# Side-chain changes in a minibinder against NrdH-redoxin

The target was NrdH-redoxin, a small redox protein from Actinomycetota, and the binder was a helical miniprotein of 82 residues.

Target sequence: MTNPSDQQIEFYWRPGCPFCMTLERSLNKLNVPYAKRNIWENPADAAFVRSVANGNEVVPTVRIGGTSLVNPSAQQVVTTTNAELPGLLESPTQKSAGFRRRLRR

Starting binder: SDDDEEEEIREMAEMFREQREENQQLLALLNRLLSQPGLSAADKKRIQQRISQVQADQQFKAAFLEAVKDGDDYDAFKAFLR

The predicted pose of the binder on its target:
Amino acid sequence: MTNPSDQQIEFYWRPGCPFCMTLERSLNKLNVPYAKRNIWENPADAAFVRSVANGNEVVPTVRIGGTSLVNPSAQQVVTTTNAELPGLLESPTQKSAGFRRRLRR
Amino acid sequence: SDDDEEEEIREMAEMFREQREENQQLLALLNRLLSQPGLSAADKKRIQQRISQVQADQQFKAAFLEAVKDGDDYDAFKAFLR
């Protein structure tokens, strides 16, 4: 049994962050699926960001499987996702037909 | 494409304008939290950092809105994003 957070892209953000908004729009344009984690609403999510950003609450921070990216570009997210979660980005609309074509919440 | 980028910029400008009141409410909340008795030094530092982040957000959003206010300045914003 795998941890669900290890099988998806997790997007750590905070209210009002312009760089978070910019990255989110870019990921949406590329049809990159992700789960949002508001670090101001969940202390555990803030603690995670501090653990990968030298003790600071730097957002956006993106967790992809076991790899974390601090303030990445959308292209870095795509490149890392293809390496860590192969097949995840091949088409969200086809995910009901097979493993590489399935994405369930 | 340049048309897609221009639409994206326009949508972000609209969003930043709509967020002005929300940003002020967020600062008011954080300042109320900072003034509570019994905060640890670590919690005070964390709240102060969040206040600084929201203030920087406001400055960035205001600069963005100024750069794109007439639509003819989208090239300035593209350079700002680089």
């Amino acid at each position: 049994m795998t941890n669900p957070s290890d099988q998806q892209i997790e997007f750590y953000w905070r209210p009002g962050c312009p760089f978070c908004m910019t990255l989110e729009r870019s990921l949406n344009k590329l049809n990159v699926p992700y789960a949002k984690r508001n670090i101001w609403e969940n202390p555990a999510d803030a603690a995670f960001v501090r653990s990968v950003a030298n003790g600071n609450e730097v957002v956006p921070t993106v967790r992809i499987g076991g790899t974390s990216l601090v303030n990445p570009s959308a292209q870095q997210v795509v490149t890392t996702t293809n390496a860590e979660l192969p097949g995840l980005l091949e088409s969200p609309t086809q995910k009901s037909a097979g493993f590489r074509r399935r994405l369930r919440r | 494409s340049d048309d897609d980028e221009e639409e994206e910029i326009r949508e972000m400008a609209e969003m930043f304008r709509e967020q002005r009141e929300e940003n002020q409410q967020l600062l008011a909340l954080l300042n109320r939290l900072l003034s509570q008795p019994g905060l640890s030094a670590a919690d005070k530092k964390r709240i102060q950092q969040r206040i600084s982040q929201v203030q920087a957000d406001q400055q960035f959003k205001a600069a963005f809105l100024e750069a794109v206010k007439d639509g003819d300045d989208y090239d300035a914003f593209k350079a700002f994003l680089r």

The site on the target joined a helical face (P18, M21, T22, R25, S26 and K29) to loop residues R14, P15, G16, C17 and W40. All structures and outcomes described here came from computation, with no laboratory measurement behind them. Each design was made from and compared with the template, the best design up to that point, which was initially the starting binder.

## 1. L26→W and R50→M

Combining L26→W with R50→M was predicted to destabilize the complex severely. In the template, L26 of helix 1 and R50 of helix 2 both lay against the target's W40, and R50 also formed a salt bridge with target E57. Methionine could not supply that charge, and tryptophan added bulk. The altered binder could not be placed reliably, and neither change could be blamed individually.

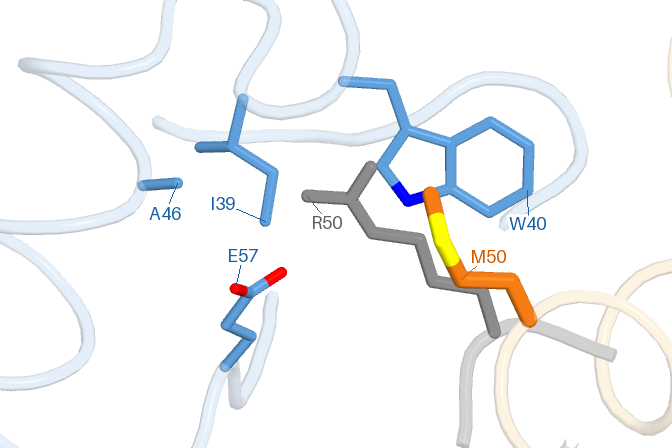
R50→M near target W40 and E57, with the old side chain in gray, the new one in orange and target residues in blue. Throughout, dashed lines are the polar contacts of just the one model drawn; the discussion ignores those that don't recur across predictions.

## 2. R50→L

With R50→L alone, computed binding went down sharply, and no dependable binding arrangement emerged. Leucine could in principle cover part of the target's W40, but it lacks arginine's reach, charge and hydrogen-bond donors. A greasy side chain was apparently not enough here.

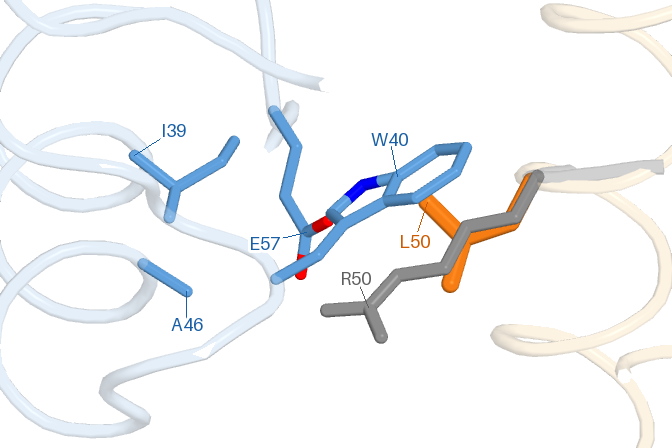
R50→L overlaid on the template's pose, near target W40 and E57.

## 3. E8→W, F16→V and D57→E

The design carrying E8→W, F16→V and D57→E was a far poorer predicted binder. In the template, E8 grazed the target's R25 and K29, F16 rested on target M21, and D57 formed a salt bridge with target R14. The changes removed a complementary charge, shrank a hydrophobic group and lengthened an acid. With the binder's position now uncertain, their effects could not be separated.

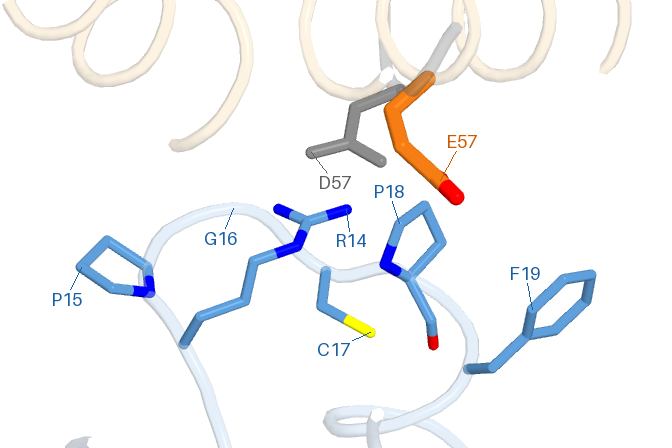
D57→E overlaid on the template's pose, beside target R14, G16 and P18.

## 4. E11→Y and M12→D

Together, E11→Y and M12→D were predicted to make binding much worse. Both helix 1 residues had engaged the target's R25, E11 by a salt bridge and M12 by packing. Moving the negative charge along by one position evidently did not substitute for that arrangement, although there was no trustworthy model to show why.

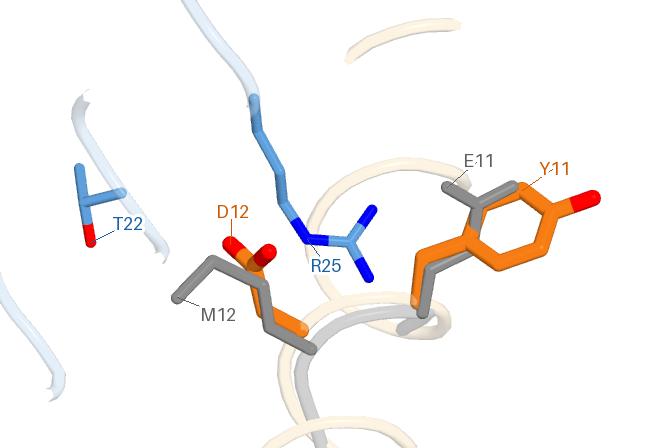
E11→Y and M12→D overlaid on the template's pose, near target T22 and R25.

## 5. D57→V

The single change D57→V was predicted to destabilize the complex greatly. In helix 2, D57 had paired with the target's R14 while fitting against target G16 and P18. Valine is similar in size but uncharged, so the loss of the salt bridge was a likely reason that no convincing complex was found.

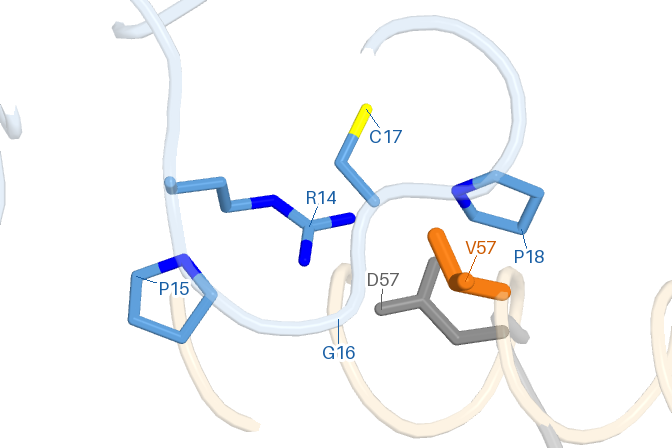
D57→V overlaid on the template's pose, beside target R14, G16 and P18.

## 6. R50→V

R50→V gave a much poorer predicted binder, again without a well-defined position on the target. Valine is shorter than leucine and less favorable in a helix. Its result reinforced the inference that the position beside target W40 needed a long side chain with a polar tip.

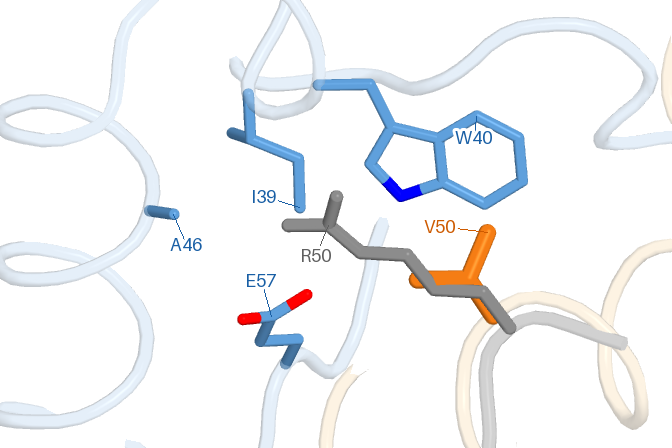
R50→V overlaid on the template's pose, near target W40 and E57.

## 7. R46→K and Q53→E

Computed binding fell steeply when R46→K was paired with Q53→E. Binder R46 had formed a salt bridge with target E57 while sitting near the like-charged target R50, and Q53 had leaned on target R14. Lysine kept the charge, and glutamate might have attracted R14, yet the binder found no reliable placement. The old contacts did not explain so large a loss.

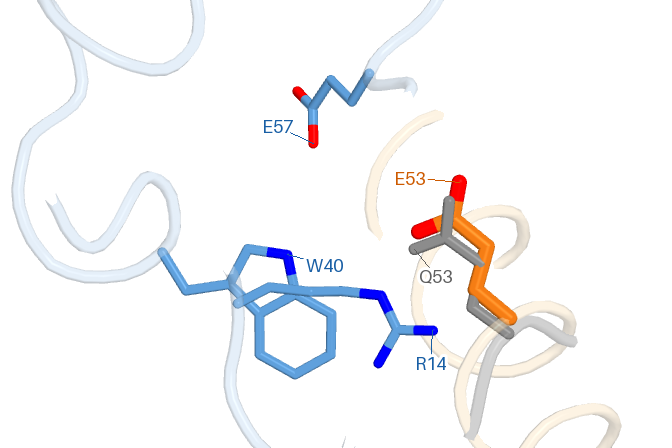
Q53→E overlaid on the template's pose, near target R14, W40 and E57.

## 8. Q53→G

The Q53→G design was predicted to bind far worse. Glycine removed the side chain that had met the target's R14, and it also tends to loosen helices. Either effect could account for the absence of a credible complex.

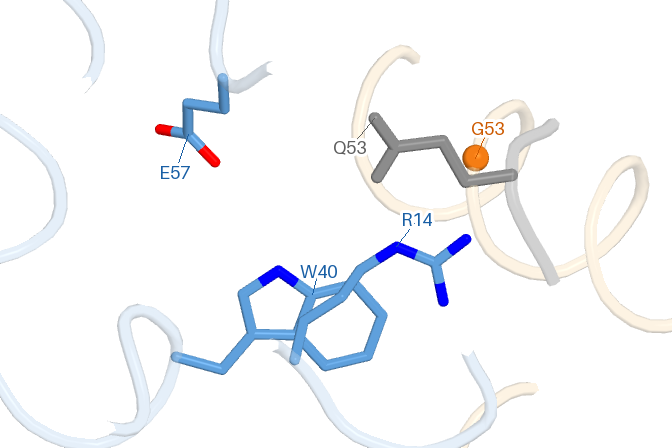
Q53→G overlaid on the template's pose, near target R14 and W40.

## 9. F16→K, L26→F and Q53→M

F16→K, L26→F and Q53→M were jointly predicted to destabilize the complex heavily. The original residues had touched the target's M21, W40 and R14, respectively. Putting a charge beside hydrophobic M21 was chemically the most suspect step, but the unresolved structure could not single it out.

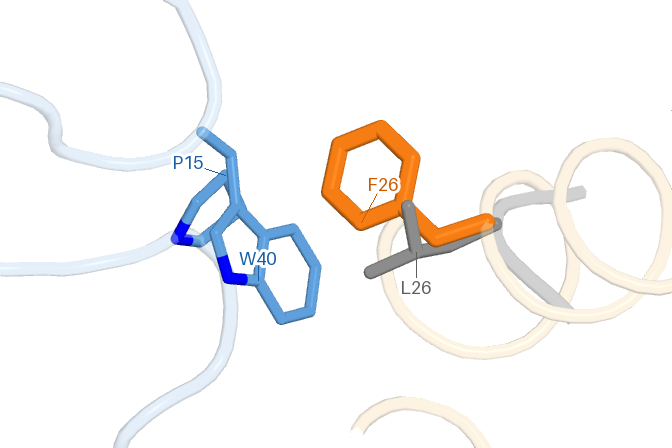
L26→F overlaid on the template's pose, beside target P15 and W40.

## 10. M15→S and K61→H

With M15→S and K61→H, computed binding went down substantially. The binder shifted on the target. Where M15 had packed against target M21, the small, polar serine only brushed M21 and R25. H61 retained contact with target P18 but lost lysine's hydrogen bond to the backbone of target G16, and the salt bridges from binder R46 and R50 to target E57 disappeared. Thinner hydrophobic cover on M21 was one plausible cause.

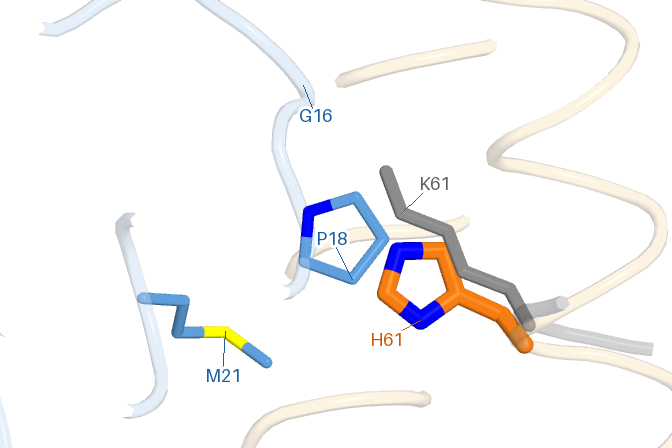
K61→H beside target G16, P18 and M21.

## 11. D57→R

D57→R produced a far poorer predicted binder whose placement remained uncertain. It put a long, positive side chain where aspartate had paired with the target's R14. Repulsion and crowding probably added to the loss of the salt bridge.

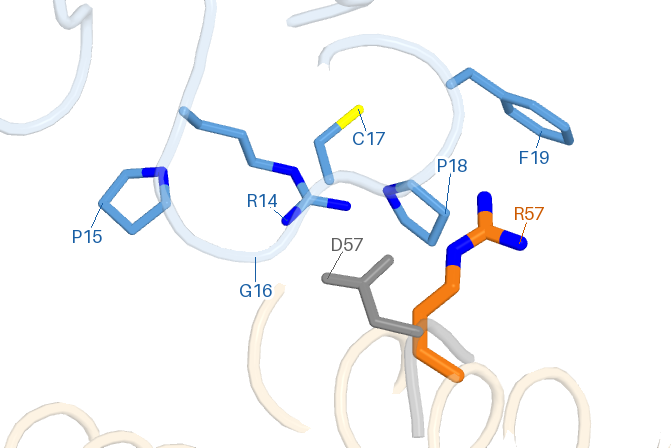
D57→R overlaid on the template's pose, beside target R14, G16 and P18.

## 12. R50→L and S52→T

A design with R50→L and S52→T was predicted to bind much worse. S52 had made no consistent contact with the target, and threonine there did not restore a reliable complex. Removing the arginine from beside target W40 had been enough to cause such a loss in design 2.

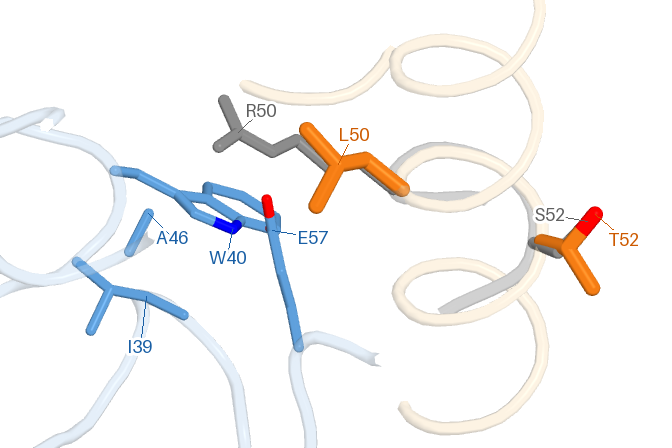
R50→L and S52→T overlaid on the template's pose, with target W40 and E57 drawn.

## 13. E11→K and L26→A

Computed binding dropped markedly with E11→K and L26→A. Lysine reversed the charge facing the target's R25, while alanine removed most of the side chain that had touched target W40. Both were plausible liabilities, and the model was too uncertain to distinguish them.

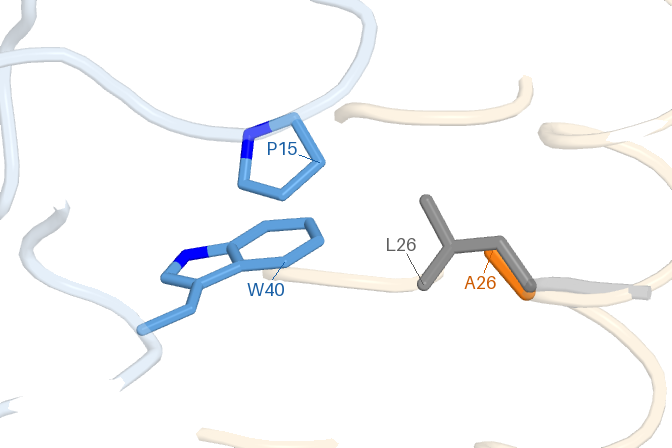
L26→A overlaid on the template's pose, beside target P15 and W40.

## 14. M15→A and D57→I

The pair M15→A and D57→I was predicted to destabilize the complex strongly, leaving no dependable structure. Alanine offered less surface to the target's M21, and isoleucine, like valine, could not pair with target R14. The starting binder therefore remained the template.

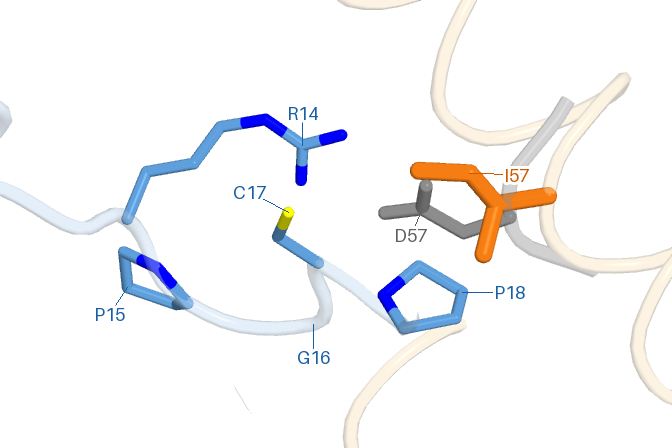
D57→I overlaid on the template's pose, beside target R14, G16 and P18.

## 15. F60→V

F60→V yielded a better predicted binder and became the template. Valine in helix 2 kept the contact that phenylalanine had made with the target's P18. In helix 1, E11 gained packing against target R25 and a salt bridge to target K29, while M12 reached target T22. The smaller side chain may have let the binder settle more snugly on the target's helix. Binder R46 and R50 lost their salt bridges to target E57, so these were not essential, although R46 also escaped the nearby positive charge of target R50.

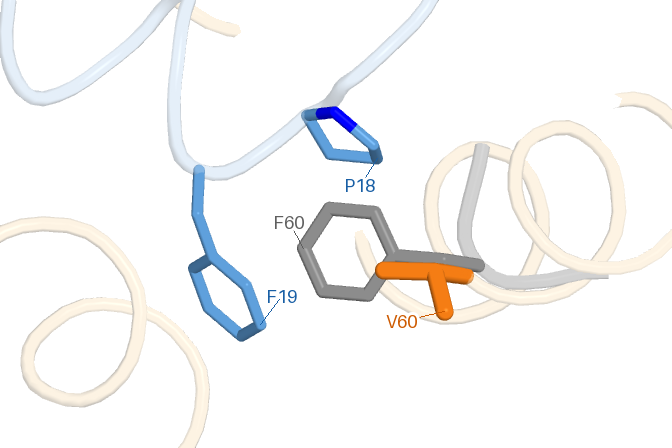
F60→V beside target P18 and F19.

## 16. E11→A, L26→W and K61→N

When E11→A, L26→W and K61→N were introduced together, computed binding went up, and all three were carried forward. A11 gave up the salt bridges to the target's R25 and K29. W26 lay against target P15 and W40, as leucine had in the template. N61 lost the hydrogen bond to target G16 and the contact with target M21, and only skimmed P18.

Elsewhere, binder N23 formed a hydrogen bond to the G16 backbone, Q19 moved against G16, and M15 reached R25, while binder F80 left target P18, F19 and T22. The gain may have come from this closer fit of helix 1 to the loop, but no single change could be credited.

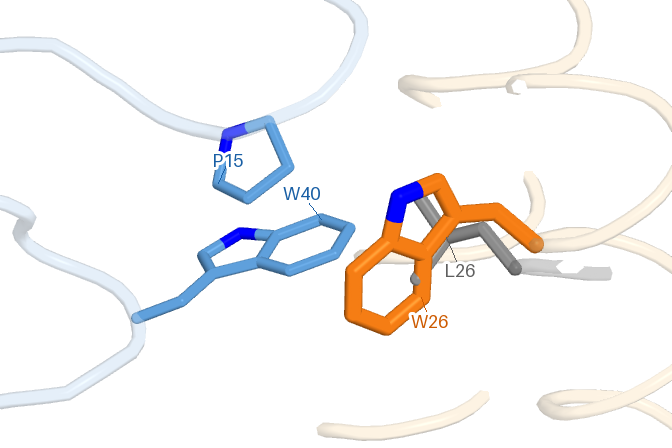
L26→W against target P15 and W40.

## 17. M12→Y and V54→A

The design with M12→Y and V54→A was predicted to bind worse and was not kept. Y12 held methionine's contact with the target's T22 and added target R25. A54 still touched target W40, but offered less hydrophobic surface than valine. Binder M15 lost R25, F16 lost T22, and W26 reached target E41. Binder R50 also approached target R50, bringing like charges together.

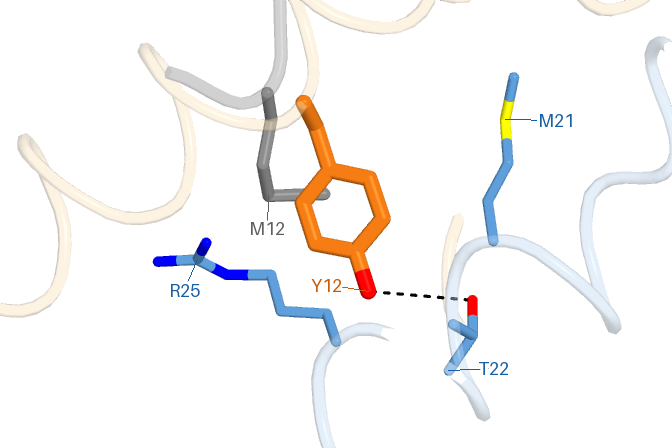
M12→Y near target M21, T22 and R25, with the old binder overlaid on the new pose.

## 18. M12→Y and V54→L

M12→Y combined with V54→L was predicted to stabilize the complex, and this design became the template. Y12 again met the target's T22 and R25, and L54 lay against target W40. Because this design and the previous one differed only at position 54, leucine was clearly favored over alanine, probably because it covered more of the tryptophan ring. Tyrosine's own contribution remained unknown.

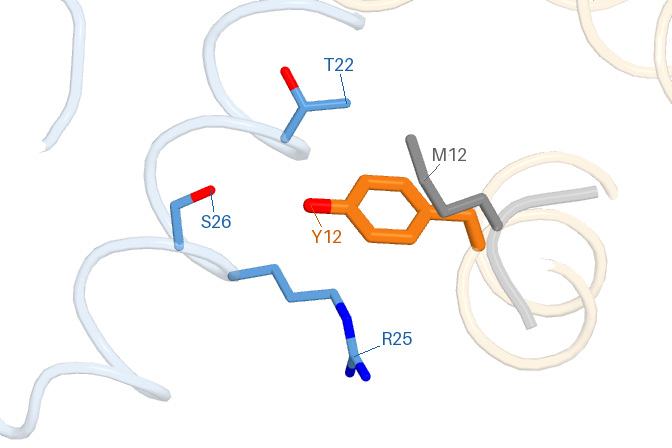
M12→Y beside target T22, R25 and S26.

## 19. W26→L

Reversing an earlier change with W26→L left computed binding essentially unchanged, and the template was retained. Tryptophan had contacted the target's P15 and W40, whereas leucine only glanced off P15. The larger ring thus added contact without a clear predicted benefit, perhaps because L54 already covered W40.

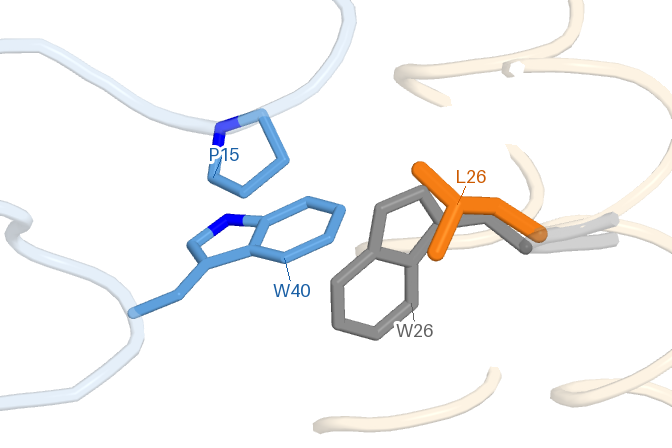
W26→L beside target P15 and W40.

## The final design and the preferences of the site

Design 18 was the best overall. It carried E11→A, M12→Y, L26→W, V54→L, F60→V and K61→N, had a confidently modelled interface, and was predicted to bind far better than the starting binder.

Final binder: SDDDEEEEIRAYAEMFREQREENQQWLALLNRLLSQPGLSAADKKRIQQRISQLQADQQVNAAFLEAVKDGDDYDAFKAFLR

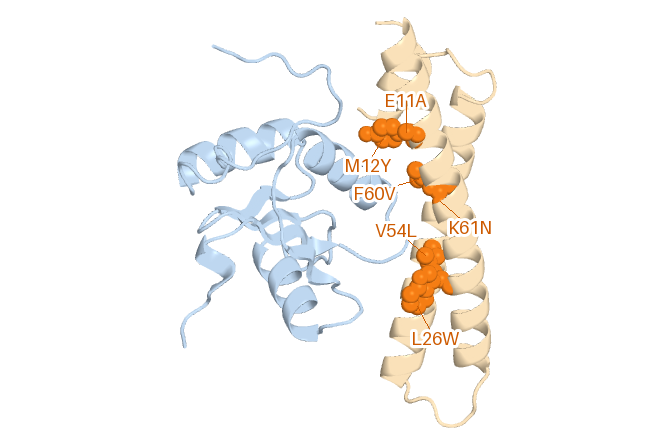
The final complex, with the target in pale blue, the binder in pale orange and side chains that differ from the start as orange spheres.

At the target's loops, the predictions favored aspartate at binder position 57, paired with target R14 and supported by Q53. Around target W40 they favored leucine at 54 and arginine at 50, which in the final model packed against the ring and formed a hydrogen bond to that residue's backbone. Position 26 accepted either leucine or tryptophan. The polar Q19 and N23 fitted against target G16, and a compact valine at 60 suited target P18 better than phenylalanine.

Along the target's helix, the final model placed the large, mostly hydrophobic Y12, M15 and F16 over M21, T22 and R25, with L81 of helix 3 also touching T22 and E8 pairing with R25 and K29. These positions were never changed singly, so their requirements were less certain. The salt bridges of binder E11, the hydrogen bond of binder K61 and the salt bridges to target E57 could all be given up.

The predictions argued most clearly against a hydrophobic or positive residue at binder position 57, a short hydrophobic one at 50, glycine at 53 and alanine at 54. More tentatively, they disfavored small or charged replacements at 15 and 16, opposite the target's M21.